# Antibody Fv variants against a NIPSNAP domain-containing protein

The target is a NIPSNAP domain-containing protein. Its binding site spans helices bearing arginine and lysine, neighbouring strands and loops, and the tail of the chain shown.

Target sequence: MIHQLRIYEIFEHNKSAFHARFRDHAQRIMRKYGFEIVSMWEANSSQRTEFVYLLTWPDEVTKNAAWAKFMADEEWKEIKRVTSAEHGDLVGSIEDRVLVPTDYSPAFPGSS

Starting Fv: VH: EVTLKESGPALVKPTQTLTLTCTFSGFSLSTSNMGFGWIRQPPGKALEWLANIYWFDEKVYNPSLKNRLTISKDTSKNQVVLTMTNMDPVDTATYYCARVLWASFPVWGQGTMVTVSS VL: DIQMTQSPSSLSASVGDRVTITCLASEDIYLLLAWYQQKPGKAPKLLIYAASNLHSGVPSRFSGSGSGTDYTLTISSLQPEDFATYYCQQSEDNIFTFGGGTKVEIK

Structure prediction before any mutation:
């Protein structure tokens, strides 16, 4: 079991459109390909606004296959095109970390 | 520990609508990102998946049964509900609710037997 | 629609035997395969998820392997409690399909 931490730069002027896209479309399409979101957050600093979410995966091979399928999904591509044309870019930089639990890491709720 | 329990009628007449309820303990649907599904098994036969529901009310149905199935959740009662219309004797089966994780079912209820006969 | 062909439909084995059960998918399922054990009158129990990952509390004599369309469940040394029916399950495109089952009986 591994985790994947995703940190998106998002923008105050259009973050409502980002949240609508993620809430109403991205999550649903991700589930088609076996994504499991543990939780998601907004974070703010003096430097930028961020959207942070944590995924859980059985292994890295499954993660890579699922991401390839998600990024190739024609509905998702069209949603990104339409929302970008209407609102401008909703996401700036993206940071991505594969995390391996320590032997003393507590289990997440529902990870049975 | 997450546990699930199915409830509903043991006997249904042909053409009637079946309503099954899955009640959960060990977590809350209002604060959980968990998915849940329904699977049935006719006596002596293989398992057949019916439907899943996910935490944003996303619903997925077995395409062969889609016109007969409705899945919903009631977070105030910690329940998932399945309805199946136009019941027929071939729908006689044990009906299970289960948790979905990583496109598999790690936790199952005990099952409830539903017989469809006149 | 992805069809799952599980084989054999039944087998007889002795305690200590190595048992192998196969599932063939009609198209690539990208490791989205699980294995379940079911005893009479009981709900199924998850054994293996994502083709090769052992579910918590499952004995290490169970293992899963495969990729693409071809997947295998292996029991390295059959125990008395392993006499049961086994099912594979695929979930590509978020549509779930079970194999026909394999009944493992005492010889």
């Amino acid at each position: 079991m591994i985790h994947q931490l995703r940190i998106y730069e998002i923008f105050e002027h259009n973050k409502s459109a980002f949240h609508a896209r993620f809430r109403d479309h991205a999550q649903r399409i991700m589930r088609k390909y076996g994504f499991e979101i543990v939780s998601m957050w907004e974070a703010n600093s003096s430097q930028r606004t961020e959207f942070v979410y944590l995924l859980t995966w059985p292994d890295e091979v499954t993660k890579n296959a699922a991401w390839a399928k998600f990024m190739a999904d024609e509905e998702w591509k069209e949603i990104k095109r339409v929302t970008s044309a209407e609102h401008g870019d909703l996401v700036g930089s993206i940071e991505d970390r594969v995390l391996v639990p320590t032997d003393y890491s507590p289990a997440f709720p529902g990870s049975s | 520990e997450v546990t699930l329990k199915e409830s509903g009628p043991a006997l249904v007449k042909p053409t009637q609508t079946l309503t099954l309820t899955c009640t959960f303990s060990g977590f809350s649907l209002s604060t959980s990102n968990m998915g849940f599904g329904w699977i049935r098994q006719p006596p002596g036969k293989a398992l057949e998946w019916l439907a899943n529901i996910y935490w944003f009310d996303e619903k997925v149905y077995n395409p062969s049964l889609k016109n007969r199935l409705t899945i919903s959740k009631d977070t105030s009662k910690n329940q998932v509900v399945l309805t199946m219309t136009n019941m027929d004797p071939v729908d006689t089966a044990t009906y299970y609710c289960a948790r979905v994780l990583w496109a598999s079912f790690p936790v199952w209820g005990q099952g409830t037997m539903v017989t469809v006969s006149s | 629609d992805i069809q799952m062909t599980q084989s054999p439909s039944s087998l007889s084995a002795s305690v200590g035997d190595r048992v192998t059960i196969t599932c063939l998918a009609s198209e690539d399922i990208y490791l989205l395969l699980a294995w379940y054990q079911q005893k009479p009158g009981k709900a199924p129990k998850l054994l293996i998820y994502a083709a090769s990952n052992l579910h918590s509390g499952v004995p290490s004599r169970f293992s899963g392997s495969g990729s693409g369309t071809d997947y295998t469940l292996t029991i390295s040394s059959l125990q008395p409690e392993d006499f049961a029916t086994y099912y594979c399950q695929q979930s590509e495109d978020n549509i779930f399909t079970f194999g026909g089952g394999t009944k493992v009986e005492i010889k």

All structures and effects described here are computed from models of the interface, not measured. Numbering is sequential along each chain. Antibody residues are marked heavy or light, and all others belong to the target. Each step is compared with the reference, the best design up to that point.

## Step 1: heavy Y54D + heavy V107Y

Heavy Y54D + heavy V107Y leaves predicted affinity about the same and is not kept. In CDR-H2, the aspartate replaces packing against R31 with a salt bridge, but heavy E58 loses its own bridge and packing there. In CDR-H3, the new tyrosine rests against S112 and hydrogen-bonds to its backbone. These gains and losses may cancel.

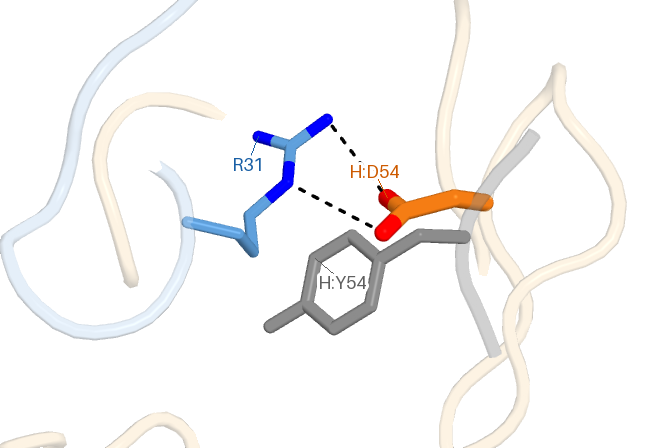
Heavy Y54D beside target R31, with the old side chain gray, the new one orange and the target residue blue. In every panel, a dashed line is a polar contact in that particular model; the discussion ignores those that don't recur across predictions.

## Step 2: heavy W102P

Heavy W102P is predicted to bind far worse and is discarded. This CDR-H3 tryptophan lies against M1, E36, T56, W57 and P58, and hydrogen-bonds to E36 and the T56 backbone. The mutant cannot be placed reliably on the target, plausibly because proline lacks both the broad ring and a backbone NH.

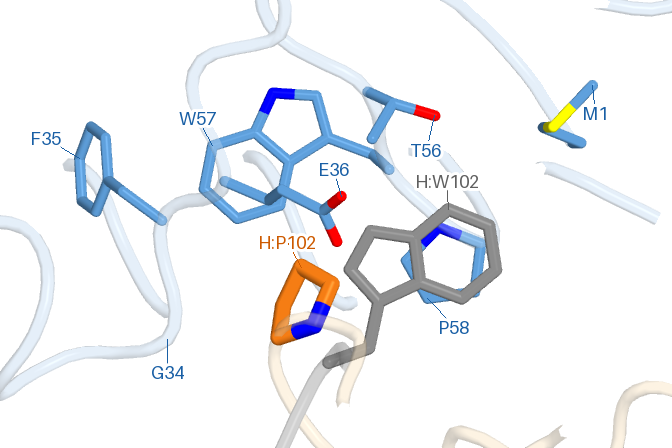
Heavy W102P among target M1, E36, T56, W57 and P58.

## Step 3: light H55T

Light H55T is expected to make little difference, so the reference stands. Neither side chain at this CDR-L2 position keeps a consistent contact with the target. Elsewhere, light E92 loses its salt bridge to K69 at no evident cost.

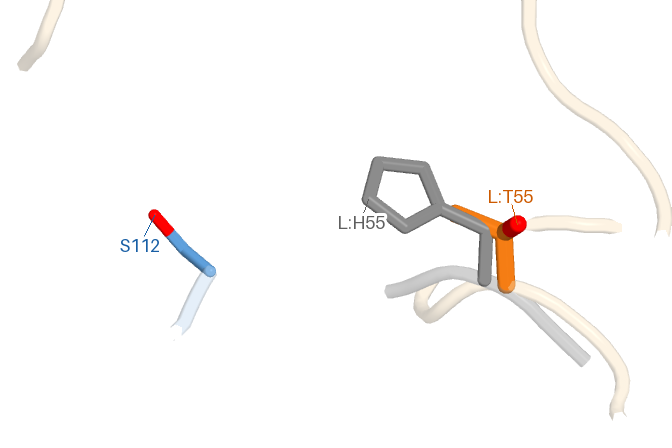
Light H55T with target S112.

## Step 4: light Y30S

Predicted affinity is higher with light Y30S, which becomes the reference. Serine touches K69 as the CDR-L1 tyrosine did, but the surrounding contacts shift. Light D28 takes over the K69 salt bridge from light E92, which now packs against target Y33. Light D93 trades its K32 bridge for packing, and heavy E58 loses packing against R31. The smaller residue may let the light-chain loops settle more favorably.

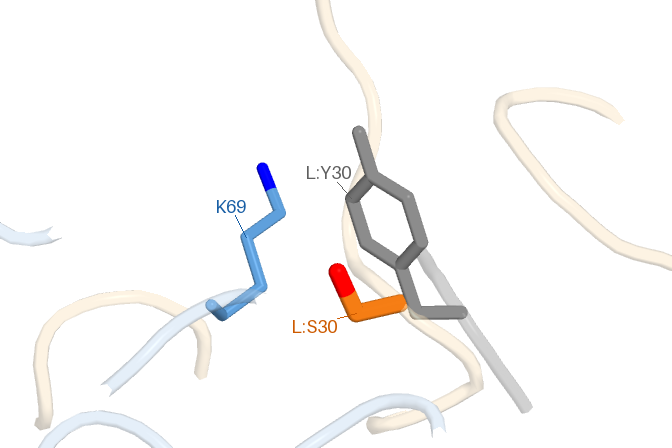
Light Y30S beside target K69.

## Step 5: heavy E58Q

Heavy E58Q has little effect on predicted binding and is set aside. Glutamine preserves this CDR-H2 position's contact with R28 but lacks the charge to pair with R31, suggesting that this salt bridge is dispensable.

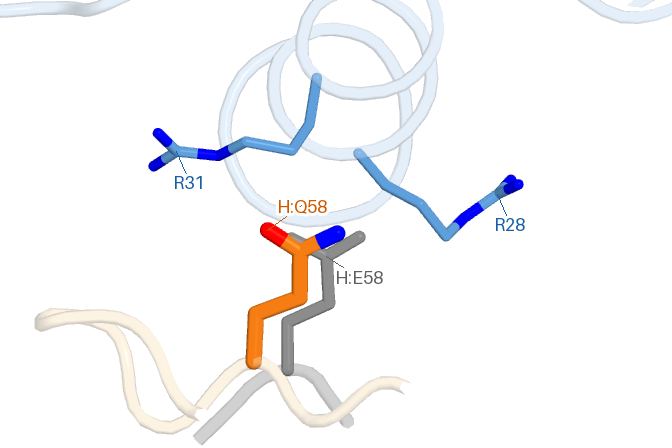
Heavy E58Q with target R28 and R31.

## Step 6: light Y49F

The framework mutation light Y49F is predicted to bind about as well as the reference, which stays. Both rings sit against P58, so the tyrosine hydroxyl appears to add little.

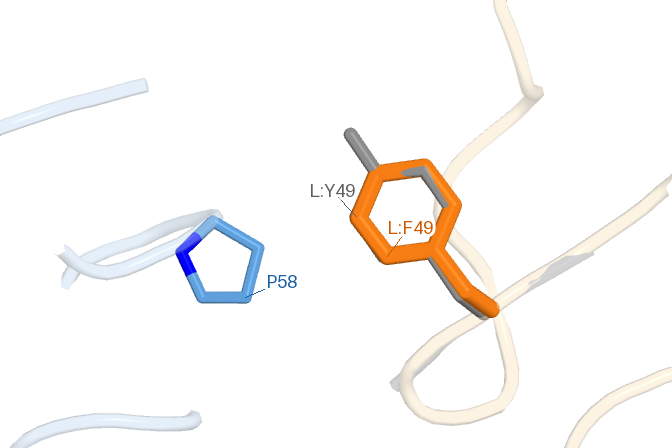
Light Y49F beside target P58.

## Step 7: light D93L

Light D93L is predicted to boost binding and is carried forward. This CDR-L3 residue keeps its backbone-to-backbone hydrogen bond with K32 and now packs against target Y33, while light E92 regains its bridge to K69. A nonpolar side chain probably suits the aromatic ring better than a carboxylate, which is costly to remove from water.

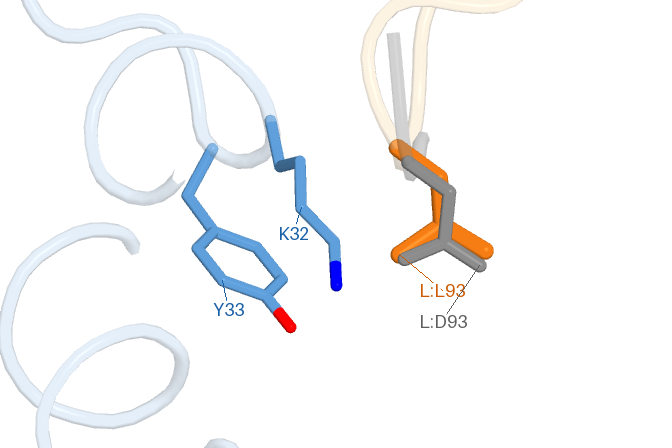
Light D93L with target K32 and Y33.

## Step 8: heavy F56D

Heavy F56D is expected to help, and it joins the reference. Where the CDR-H2 phenylalanine only leans on Q27, aspartate hydrogen-bonds to it and forms a salt bridge with R31. Heavy W55 also gains contact with Q27. A small acid seems a better match for this polar, positively charged helix face.

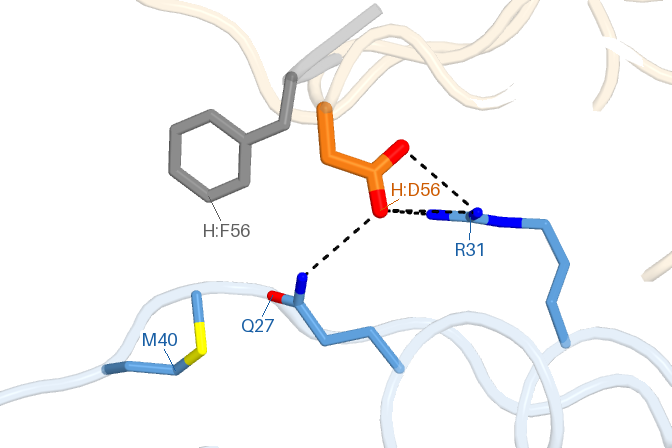
Heavy F56D with target Q27, R31 and M40.

## Step 9: heavy L101V + light L31D

Predicted affinity is much lower with heavy L101V + light L31D, and the pair is dropped. The original leucines pack against E36 from CDR-H3 and V61 from CDR-L1, respectively, whereas their replacements only graze those residues. Light D28 also loses its K69 bridge, and packing is lost between light E92 and target Y33 and between light L93 and K32. A looser fit is a likely cause, but neither mutation can be blamed alone.

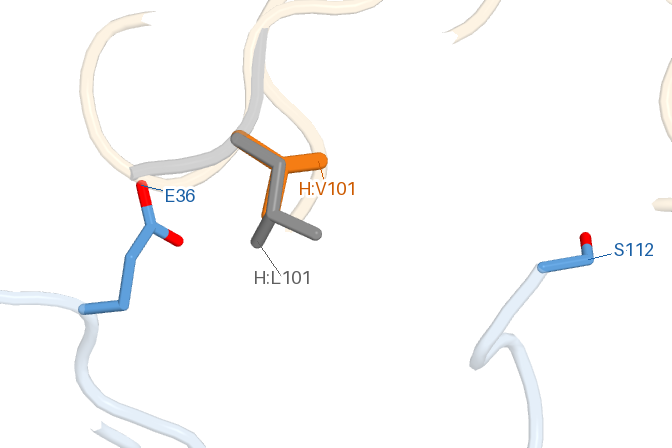
Heavy L101V with target E36 and S112.

## Step 10: heavy N33S

Heavy N33S is predicted to be roughly neutral and is not adopted. The CDR-H1 asparagine hydrogen-bonds to the I37 backbone, while the shorter serine merely brushes I37 and V38. That bond apparently contributes little.

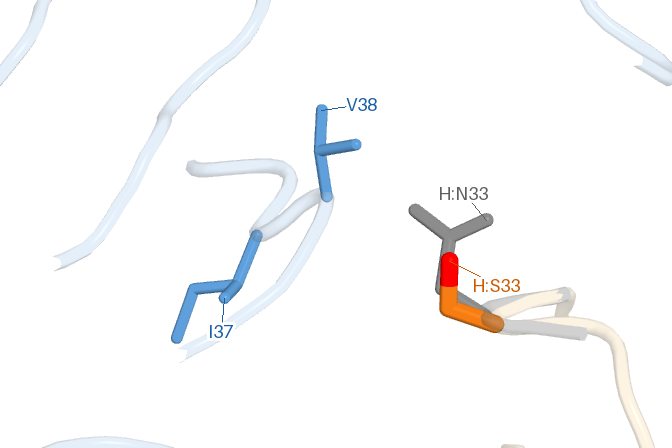
Heavy N33S beside target I37 and V38.

## Step 11: light D28I + light N53D

With light D28I + light N53D, predicted binding is essentially unchanged, and the reference holds. Isoleucine removes the CDR-L1 salt bridge to K69, and in CDR-L2 a hydrogen bond to D59 gives way to neighbouring negative charges. Light L32 gains packing against T62, while heavy W55, light S30 and light L31 lose theirs against Q27, K69 and V61, respectively. The contacts do not explain why these losses are tolerated.

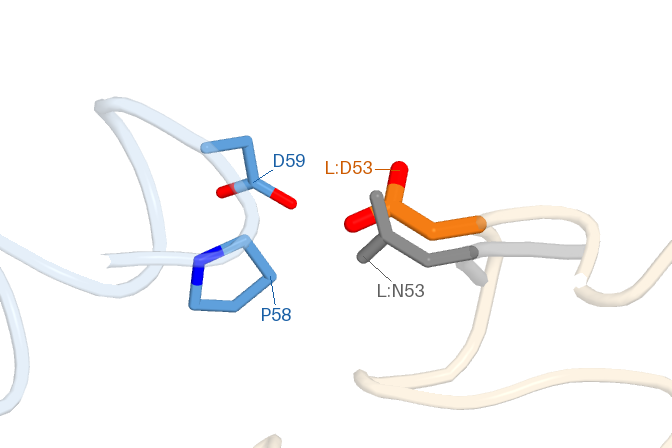
Light N53D with target P58 and D59.

## Step 12: heavy N33Y

Heavy N33Y is expected neither to help nor to hurt, and is left out. Tyrosine gives up the I37 hydrogen bond, lies against V38 and bonds to the P109 backbone, while heavy R99 gains packing against G110. Taken with the serine variant, this suggests a position tolerant of different sizes.

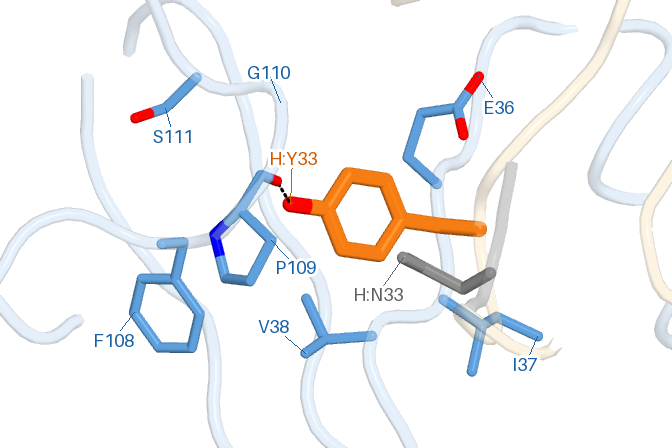
Heavy N33Y among target I37, V38, P109 and G110.

## Step 13: heavy W55Q

Predicted affinity stays about level with heavy W55Q, so the reference is retained. The CDR-H2 tryptophan touches Q27 and M40, whereas glutamine finds no lasting partner. Heavy R99 again gains packing against G110, which may offset a modest loss.

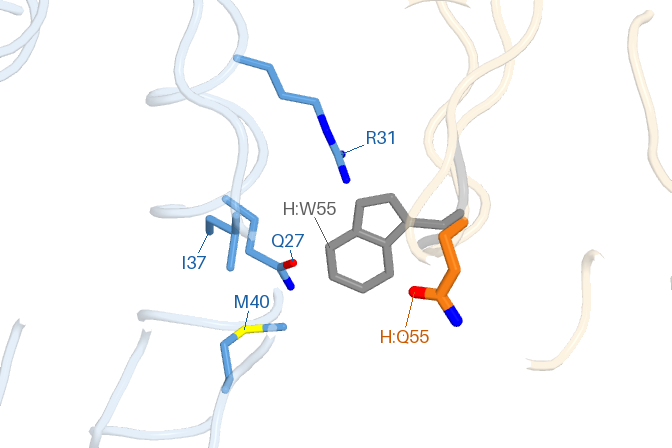
Heavy W55Q with target Q27, R31, I37 and M40.

## Step 14: light N53I

Light N53I is predicted to diminish binding and is rejected. Isoleucine packs against P58 and D59 but cannot supply asparagine's hydrogen bond to D59. Heavy W55 also loses contact with Q27, and light L31 with V61. Since aspartate is tolerated in step 11, the penalty may reflect a branched, nonpolar group beside D59 more than the missing bond.

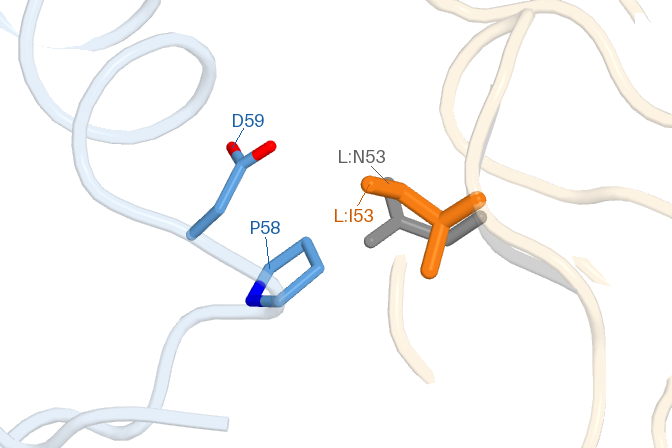
Light N53I beside target P58 and D59.

## Step 15: heavy W55Y + light E92F

Heavy W55Y + light E92F is predicted to bind better and becomes the reference. Tyrosine keeps the M40 contact and replaces packing against Q27 with a hydrogen bond. In CDR-L3, phenylalanine stays against target Y33 and exchanges the K69 salt bridge for packing, plausibly along the lysine's hydrocarbon stem. Either mutation, or both, could account for the gain.

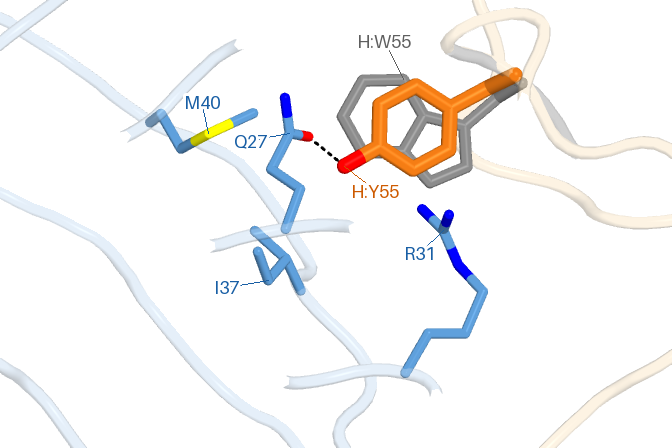
Heavy W55Y with target Q27, R31, I37 and M40.

## The resulting design and the target's preferences

The best design carries heavy W55Y + heavy F56D + light Y30S + light E92F + light D93L, and its predicted affinity is far higher than that of the starting Fv.

Final Fv: VH: EVTLKESGPALVKPTQTLTLTCTFSGFSLSTSNMGFGWIRQPPGKALEWLANIYYDDEKVYNPSLKNRLTISKDTSKNQVVLTMTNMDPVDTATYYCARVLWASFPVWGQGTMVTVSS VL: DIQMTQSPSSLSASVGDRVTITCLASEDISLLLAWYQQKPGKAPKLLIYAASNLHSGVPSRFSGSGSGTDYTLTISSLQPEDFATYYCQQSFLNIFTFGGGTKVEIK

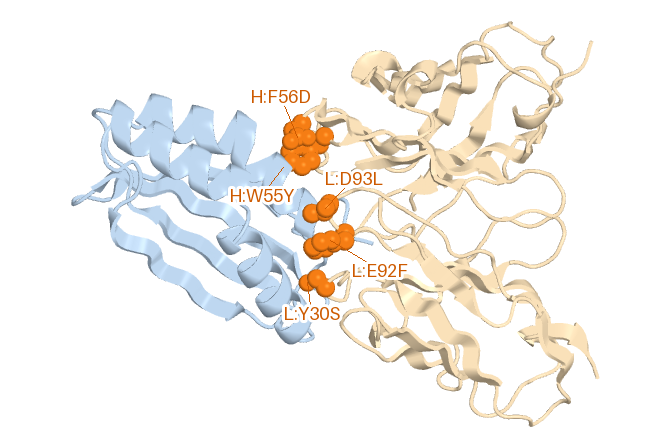
The final complex, with the target pale blue, the binder pale orange and side chains that differ from the start as orange spheres.

The predictions favor keeping heavy W102 as the apparent anchor, along with the leucines at heavy 101 and light 31. Facing Q27 and R31, they favor a small acid at heavy 56, possibly aided by tyrosine at heavy 55. Around target K32, Y33 and K69, they favor a small residue at light 30 and nonpolar packing from light 93 and perhaps light 92. Several individual salt bridges appear expendable, and heavy 33 accepts varied side chains. The changes to avoid are proline at heavy 102, isoleucine in place of a polar residue at light 53, and the combination heavy L101V + light L31D.